# Shaping a nanobody against ribosomal protein uL22

This site on large ribosomal subunit protein uL22 poses a mixed chemical problem. Its helices expose hydrophobic side chains among lysines and acidic residues, so a binder has to cover the greasy patches while leaving nearby charges paired or solvated.

Target sequence: METKAKLKYARISPRKVRRVTDVIKGKKAGDAMINLEFLPHRGSKIVAKILKSAMANAEQKKVADPESMKVSGVFVDQGPTMKRMKPRAMGRADTIRKRSSHITVILEE

Starting nanobody (VHH): QVQLVETGGGLVQPGGSLRLSCTASGFTSSFNLMTWYRQAPGKQRELVAVITRRGGSPNYTDSVRGRFTISRDNTKNMVYLQMNSLKPEDTAVYYCNVLLHESWGQGTQVTVSS

Here is the predicted structure of the unmutated complex.
């Protein structure tokens, strides 16, 4: 049995998300949730919400113990980059890039 | 509606013990990972302990490892924190929560002093 959850357009860069992906791949879903709670990164909170969604999907498919499923895949793809203008003194404007990510978490029994 | 009620706090001497209890209700998922946090005056709330639904993978912050034990009773929707060998630095308001839930109960005060 395989279940997954995906978040598109997460307002965080792929590099920041990938900092946390190694912590959870290959672990039981319950242990991965615990490890993410101990990490002080904004990306860990985002990934934890996706992982919780994947476990909820497993529950809907009648998996008796979603916490015991293995995190078999975590994929981070680059999403769109939005450009923003930040006003500066003397009429000048800077371009600020707001990167985004598409994040997929896959659970297997 | 999610409800979180913490009890069991009190005043205790250094080296003493307390058992905190938490009732957590109103959650719709069967895989509720339960946590204890604490907040000392002037400090940020910090994670103390976490337990999975099946109770097989408890984890603790380093400062309490070996002294505190988290446990749960799923038939009663109760989570416990047994606190042994208490130290003055354990003084804080203790909160239970479900992992990733953003609302908090009132907490229960634990004070460790002579």
């Amino acid at each position: 049995m395989e279940t997954k959850a995906k978040l598109k357009y997460a307002r965080i860069s792929p590099r920041k998300v990938r900092r946390v992906t190694d912590v959870i791949k290959g672990k039981k879903a319950g242990d991965a949730m615990i490890n993410l709670e101990f990490l002080p990164h904004r990306g860990s909170k985002i990934v934890a919400k996706i992982l919780k969604s994947a476990m909820a999907n497993a529950e809907q498919k009648k998996v008796a113990d979603p916490e015991s499923m293995k995190v078999s895949g975590v994929f981070v793809d680059q999403g769109p980059t939005m450009k923003r203008m930040k006003p500066r003194a003397m009429g000048r404007a800077d371009t600020i890039r707001k990167r985004s990510s598409h994040i997929t978490v896959i659970l297997e029994e | 509606q999610v409800q979180l009620v913490e009890t069991g706090g009190g005043l205790v001497q250094p080296g003493g013990s307390l058992r905190l209890s938490c009732t957590a209700s109103g959650f719709t998922s069967s895989f509720n990972l339960m946590t204890w946090y604490r907040q000392a005056p002037g400090k940020q709330r910090e994670l103390v302990a976490v337990i999975t639904r099946r109770g097989g993978s408890p984890n603790y912050t380093d400062s309490v490892r070996g002294r505190f034990t988290i446990s749960r009773d799923n038939t009663k929707n109760m989570v416990y924190l047994q606190m042994n060998s208490l130290k003055p630095e354990d003084t804080a308001v203790y909160y239970c929560n479900v992992l990733l839930h953003e609302s908090w109960g009132q907490g229960t005060q634990v004070t460790v002093s002579s």

All structures and binding outcomes here are computed predictions, and none comes from an assay. Numbering runs sequentially along each chain, not by an antibody scheme. Every replacement is made in the template, meaning the best nanobody so far.

## 1. R53S, L99Q and L100F

In CDR2, the R53 backbone hydrogen-bonds to target E67. In CDR3, L99 rests against target M33 and E37, and L100 against target M33, A48, K49 and K52. Computed binding goes up, and this becomes the template.

S53 bonds to target E67, Q99 bonds to target E37, and F100 lies along target K45, A48 and K49. Binder S30 loses its bonds to target E59. An amide plausibly suits a carboxylate better than leucine does, and a ring can cover lysine's hydrocarbon stem, but no single replacement can be credited.

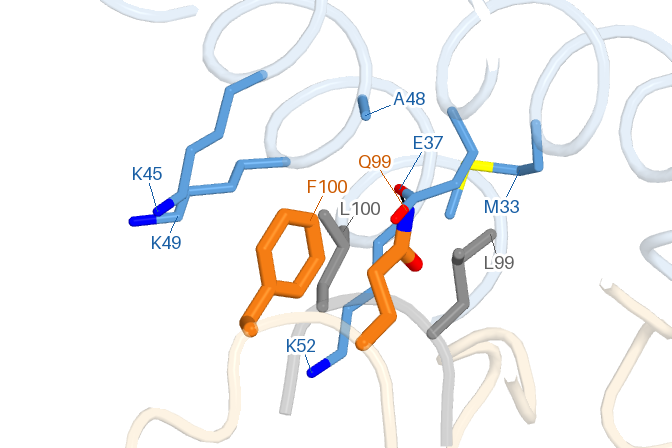
L100F and L99Q (old side chains gray, new ones orange) with target M33, E37, K45, A48, K49 and K52 (blue). Throughout, dashed lines are the polar contacts of just the one model drawn; the text counts only contacts that most of the models share.

## 2. E102F

E102 in CDR3 only grazes target K45. The replacement is predicted to be tolerated, with no real gain, so the template stays. F102 finds no lasting partner, and binder F100 loses contact with target K45. The added ring probably has nothing to bury itself against.

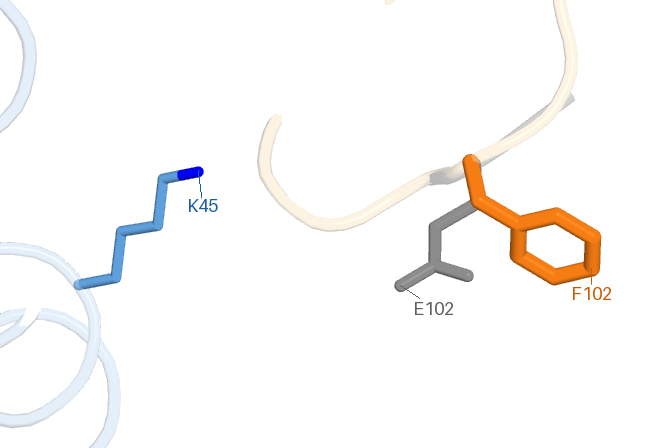
E102F with target K45.

## 3. F31Y, R54K and F100Y

F31 in CDR1 sits among target M55, A56, E59, P66 and E67. R54 in CDR2 forms salt bridges with target E59 and D65, while F100 covers target K45, A48 and K49. The combination underperforms in silico and is dropped.

Y31 shifts toward target M33 and K52, K54 touches target D65 and E67 without a salt bridge, and Y100 loses target K49. The added hydroxyls may be awkward to bury, though the three effects cannot be separated.

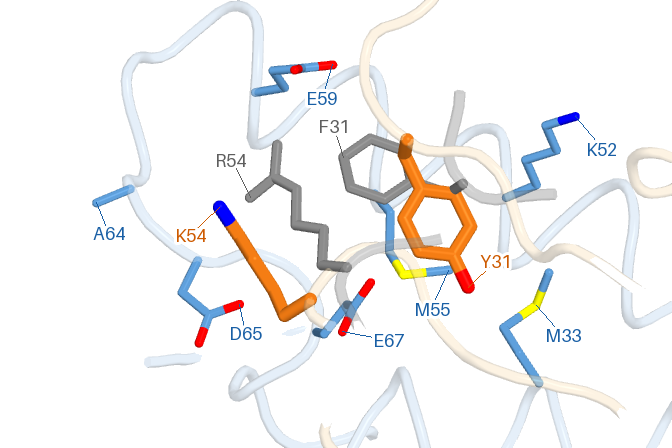
F31Y and R54K with target M33, K52, M55, E59, D65 and E67.

## 4. N59H

N59 in CDR2 leans on target I34 and F38. Computed binding goes down, so asparagine stays. H59 reaches only target I34, which suggests that the rigid ring fits this spot less well than the smaller amide.

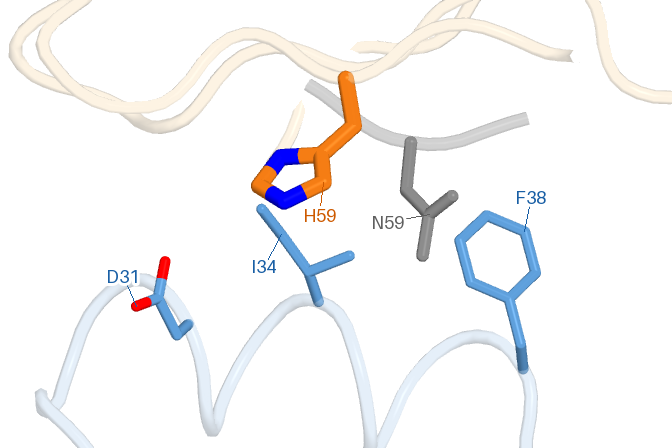
N59H with target D31, I34 and F38.

## 5. R54S

Besides its salt bridges to target E59 and D65, R54 bonds to the target's A64 backbone and rests against its E67. Serine outperforms it in silico and enters the template.

S54 hydrogen-bonds to target E67 through both backbone and side chain. Elsewhere, Q99 gains a bond to the target's M33 backbone, and F100 reaches target L36 and S44. Exposed salt bridges often repay little of the cost of desolvating and ordering a long side chain, which may explain why compact serine does better.

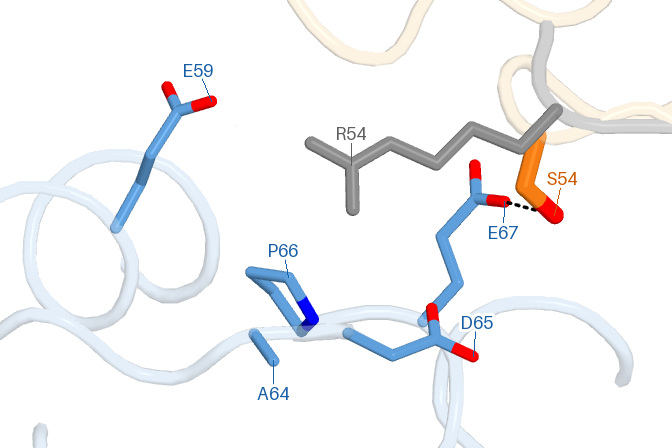
R54S with target E59, A64, D65, P66 and E67.

## 6. L33K, T35I and S54N

In CDR1, L33 covers target M33, I34 and E37, while T35 just brushes that same glutamate. S54 bonds to target E67. Together the replacements are predicted to be severely damaging, and they are discarded.

No reliable bound arrangement emerges, so there are no new contacts to interpret. Placing lysine's charge on a hydrophobic patch is a plausible cause, but this trial does not isolate it.

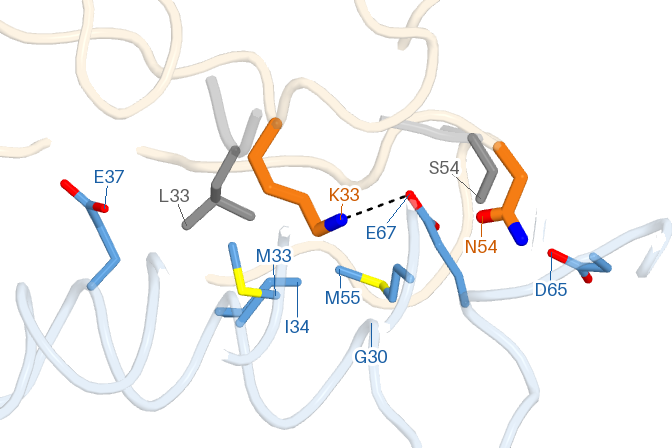
L33K and S54N with target M33, I34, E37, D65 and E67.

## 7. N32R

N32 in CDR1 hydrogen-bonds to target K52. Computed binding falls sharply, and the template is unchanged. R32 loses that bond and only skims target E67, while CDR3 gives up the contacts gained in trial 5. Asparagine can accept a hydrogen bond from lysine, whereas arginine brings bulk and a like charge, probably a poor match here.

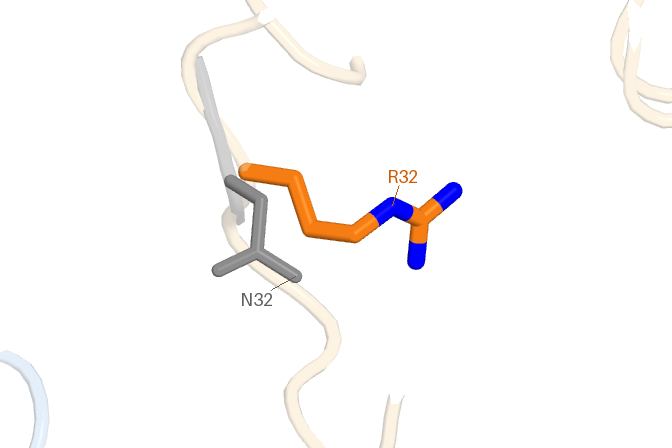
N32R, with the old binder overlaid on the new pose and no target residue near enough to draw.

## 8. V50T

V50 in CDR2 sits against target I34. Threonine is expected to hurt badly and is not kept. T50 still touches target I34, and F100 loses target L36, changes that hardly explain so large an effect. Since valine and threonine have similar shapes, the likely cost is burying a hydroxyl without a partner.

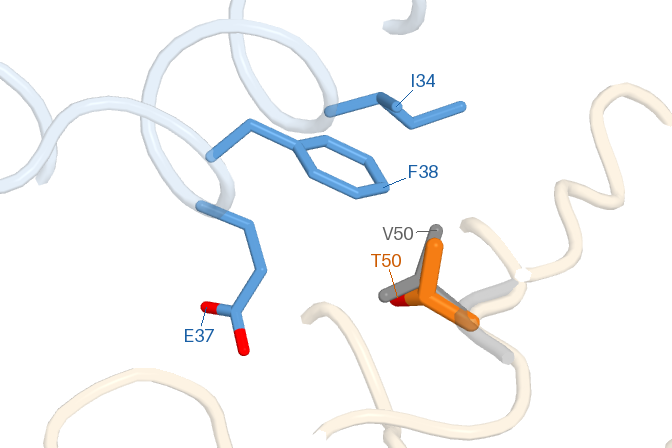
V50T with target I34, E37 and F38.

## 9. F31K, S54R and S57M

F31 occupies the patch around target M55, A56 and P66. In CDR2, S54 bonds to target E67 and S57 to target D31. This variant underperforms the template in silico and is set aside.

K31 makes only glancing contact with target K52, R54 bonds to the target's A64 backbone, and M57 trades its hydrogen bond for contact with target G30. Losing the ring and undoing trial 5 probably both contribute, in unknown shares.

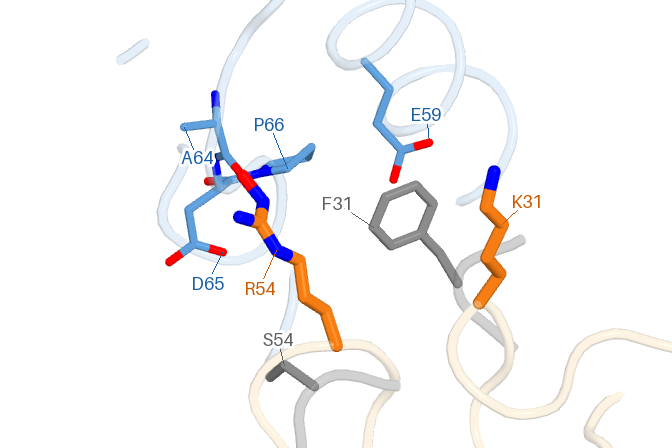
F31K and S54R with target E59, A64, D65 and P66, the old binder overlaid on the new pose.

## 10. T35I

T35 has marginal contact with target E37. Computed binding holds about level, so the template keeps threonine. I35 settles against target E37, but binder Y37 loses its hydrogen bond to that residue, perhaps an even trade. This points to L33K, S54N or the combination as the problem in trial 6.

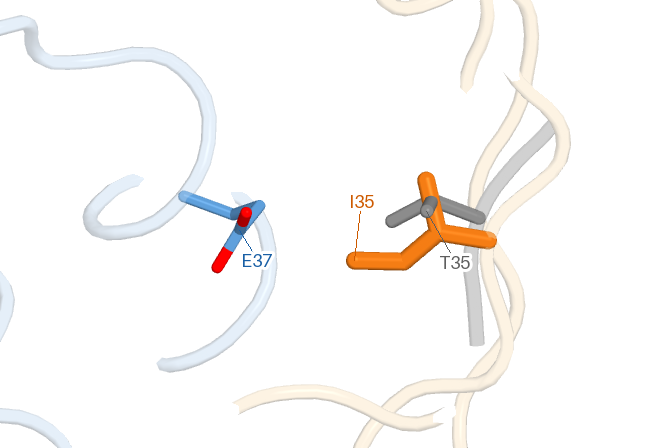
T35I with target E37.

## 11. F100N

F100 spreads over target L36, S44, K45 and A48. The replacement is predicted to be highly damaging, and phenylalanine stays. N100 leaves that patch and scarcely reaches target K52, while binder E102 loses a salt bridge to target K45. A small polar amide apparently cannot replace the ring's broad nonpolar surface.

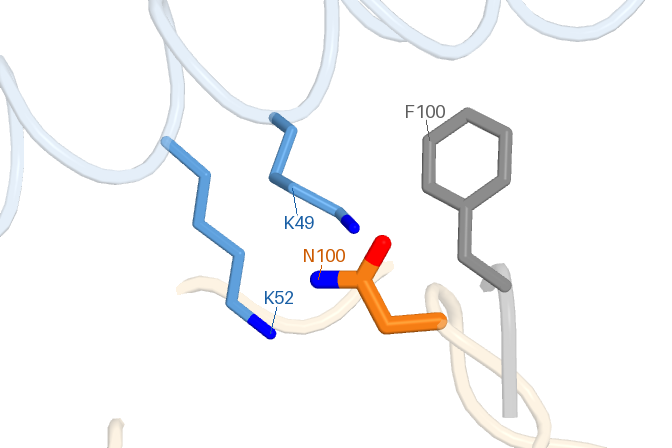
F100N with target K49 and K52, the old binder overlaid on the new pose.

## 12. L33M

Binder L33 contacts target M33, I34 and E37. With methionine, computed binding goes down, so leucine remains. The new side chain touches the same residues, but binder N32 and Q99 lose their bonds to target K52 and the target's M33 backbone, respectively. A longer, more flexible chain may seat the loops less well.

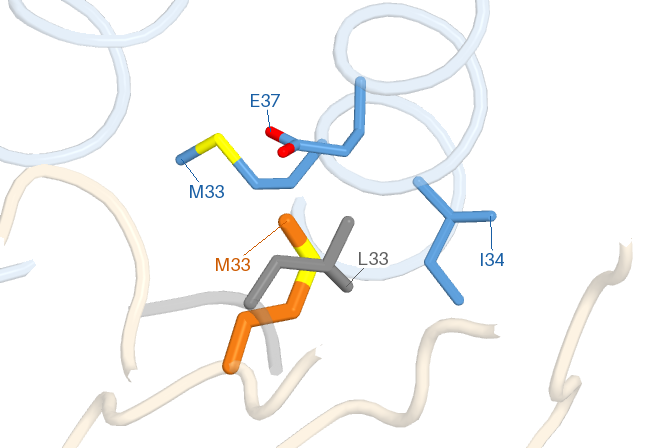
Binder L33M with target M33, I34 and E37.

## 13. L33I

The same leucine, lying across target M33, I34 and E37, now becomes its isomer. This is expected to hurt and is not carried forward. I33 keeps only target M33, and binder F31 slips off target A56, E59 and P66. Taken with trial 12, this suggests that leucine's shape matters as well as its hydrophobicity.

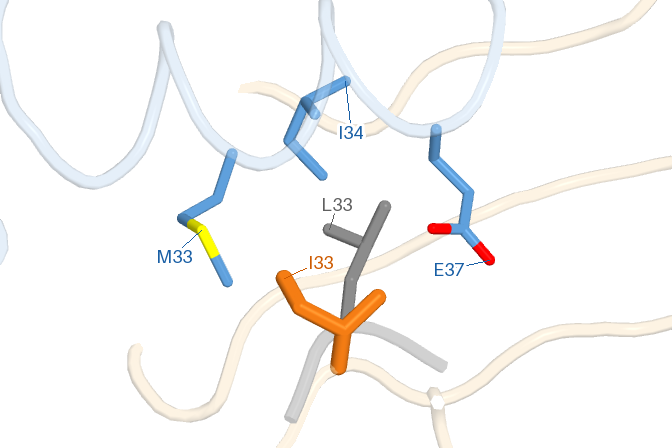
Binder L33I with target M33, I34 and E37.

## 14. F31W

F31 nestles among target M55, A56, E59, P66 and E67. Tryptophan performs about equally in silico, leaving the template as it is. W31 contacts target M33, K52, M55 and E67, and hydrogen-bonds to the last. These gains may offset the losses, which include the bond from binder N32 to target K52.

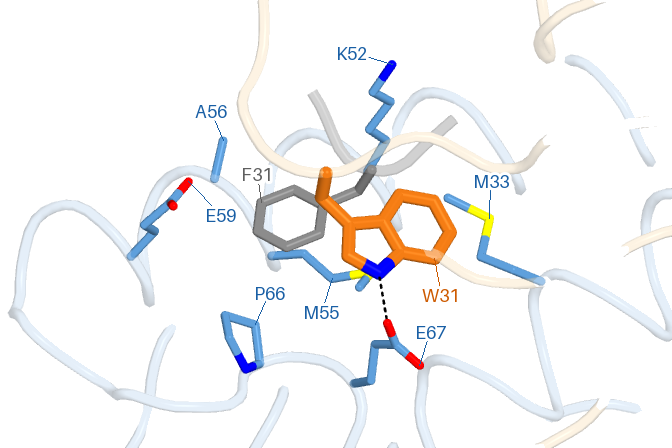
F31W with target M33, K52, M55, A56, E59, P66 and E67.

## 15. T52E

T52 in CDR2 fits against target G30 and I34. Computed binding drops steeply, and glutamate is rejected. E52 leaves those partners and lies close to target D31 and E67. Repulsion between carboxylates is a likely cause, and the extra length may matter too.

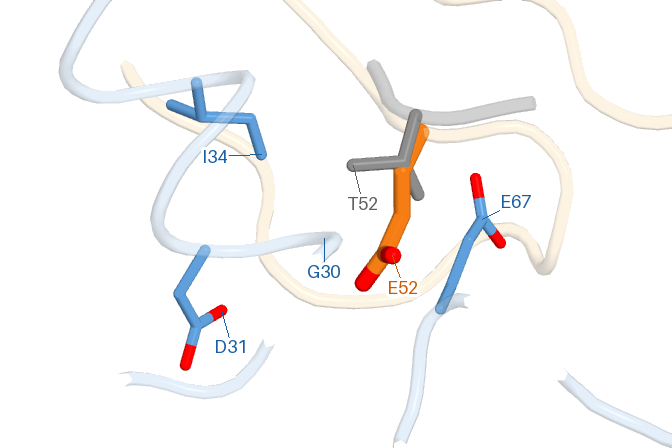
T52E with target G30, D31, I34 and E67.

## 16. P58T

P58 in CDR2 makes no consistent contact with the target. The variant outperforms in silico and becomes the template. T58 only brushes target I34, but binder V50 gains target E37 and F38, while F100 loses target L36. Removing proline may let CDR2 settle better, though the direct contact explains little.

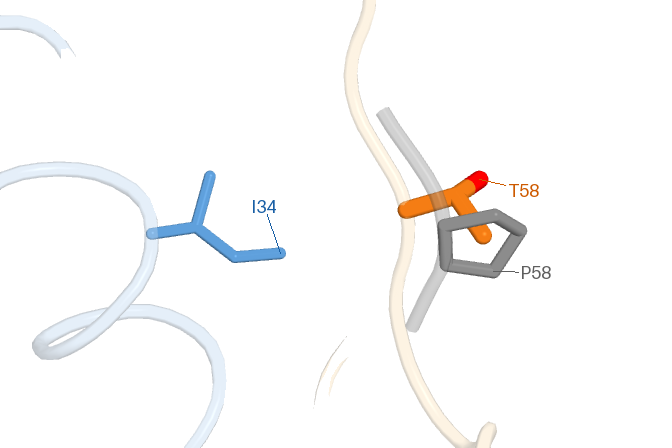
P58T with target I34.

## 17. T52R

T52 again starts against target G30 and I34. Arginine is predicted to be strongly damaging, so threonine stays. R52 keeps both partners and adds a salt bridge to target E67. However, binder T35 and V50 lose target E37, and the S53 backbone loses its bond to target E67. Since both charges fare badly here, the position probably has room only for a compact residue.

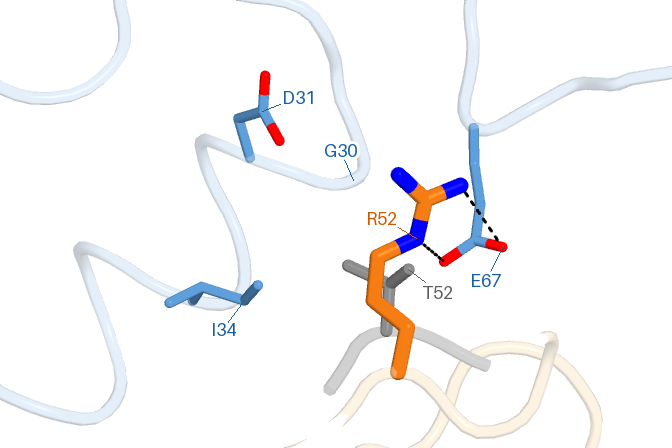
T52R with target G30, D31, I34 and E67.

## What this target wants

The best design comes from trial 16 and carries R53S, R54S, P58T, L99Q and L100F. It far outperforms the starting nanobody in silico, and its interface is modelled with confidence.

Final sequence: QVQLVETGGGLVQPGGSLRLSCTASGFTSSFNLMTWYRQAPGKQRELVAVITSSGGSTNYTDSVRGRFTISRDNTKNMVYLQMNSLKPEDTAVYYCNVQFHESWGQGTQVTVSS

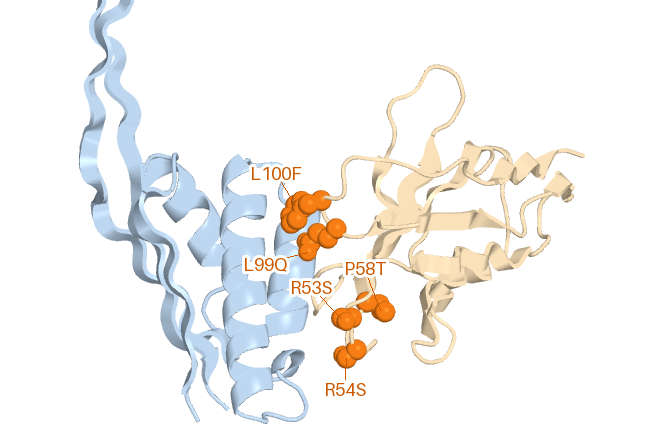
The final complex, with the target pale blue, the binder pale orange and side chains that differ from the start as orange spheres.

The predictions favor a well-fitted nonpolar center, with binder L33 on target M33 and I34, and binder V50 and framework L47 by target E37 and F38. Aromatic rings flank it: F31 near target M55 and P66, where tryptophan is tolerated, and F100 on target K45 and A48.

Around these, the favored design meets the target's acids with neutral hydrogen-bonding groups. Binder S53 and S54 pair with target E67, S57 with target D31, and Y37 and Q99 with target E37, although only S54 is tested alone. The predictions also favor keeping binder N32, T52 and N59, and using threonine over proline at 58.

They argue against small polar residues at binder positions 50 and 100, methionine or isoleucine at 33, arginine at 32 or 54, and long charged side chains at 52, even when a salt bridge is on offer.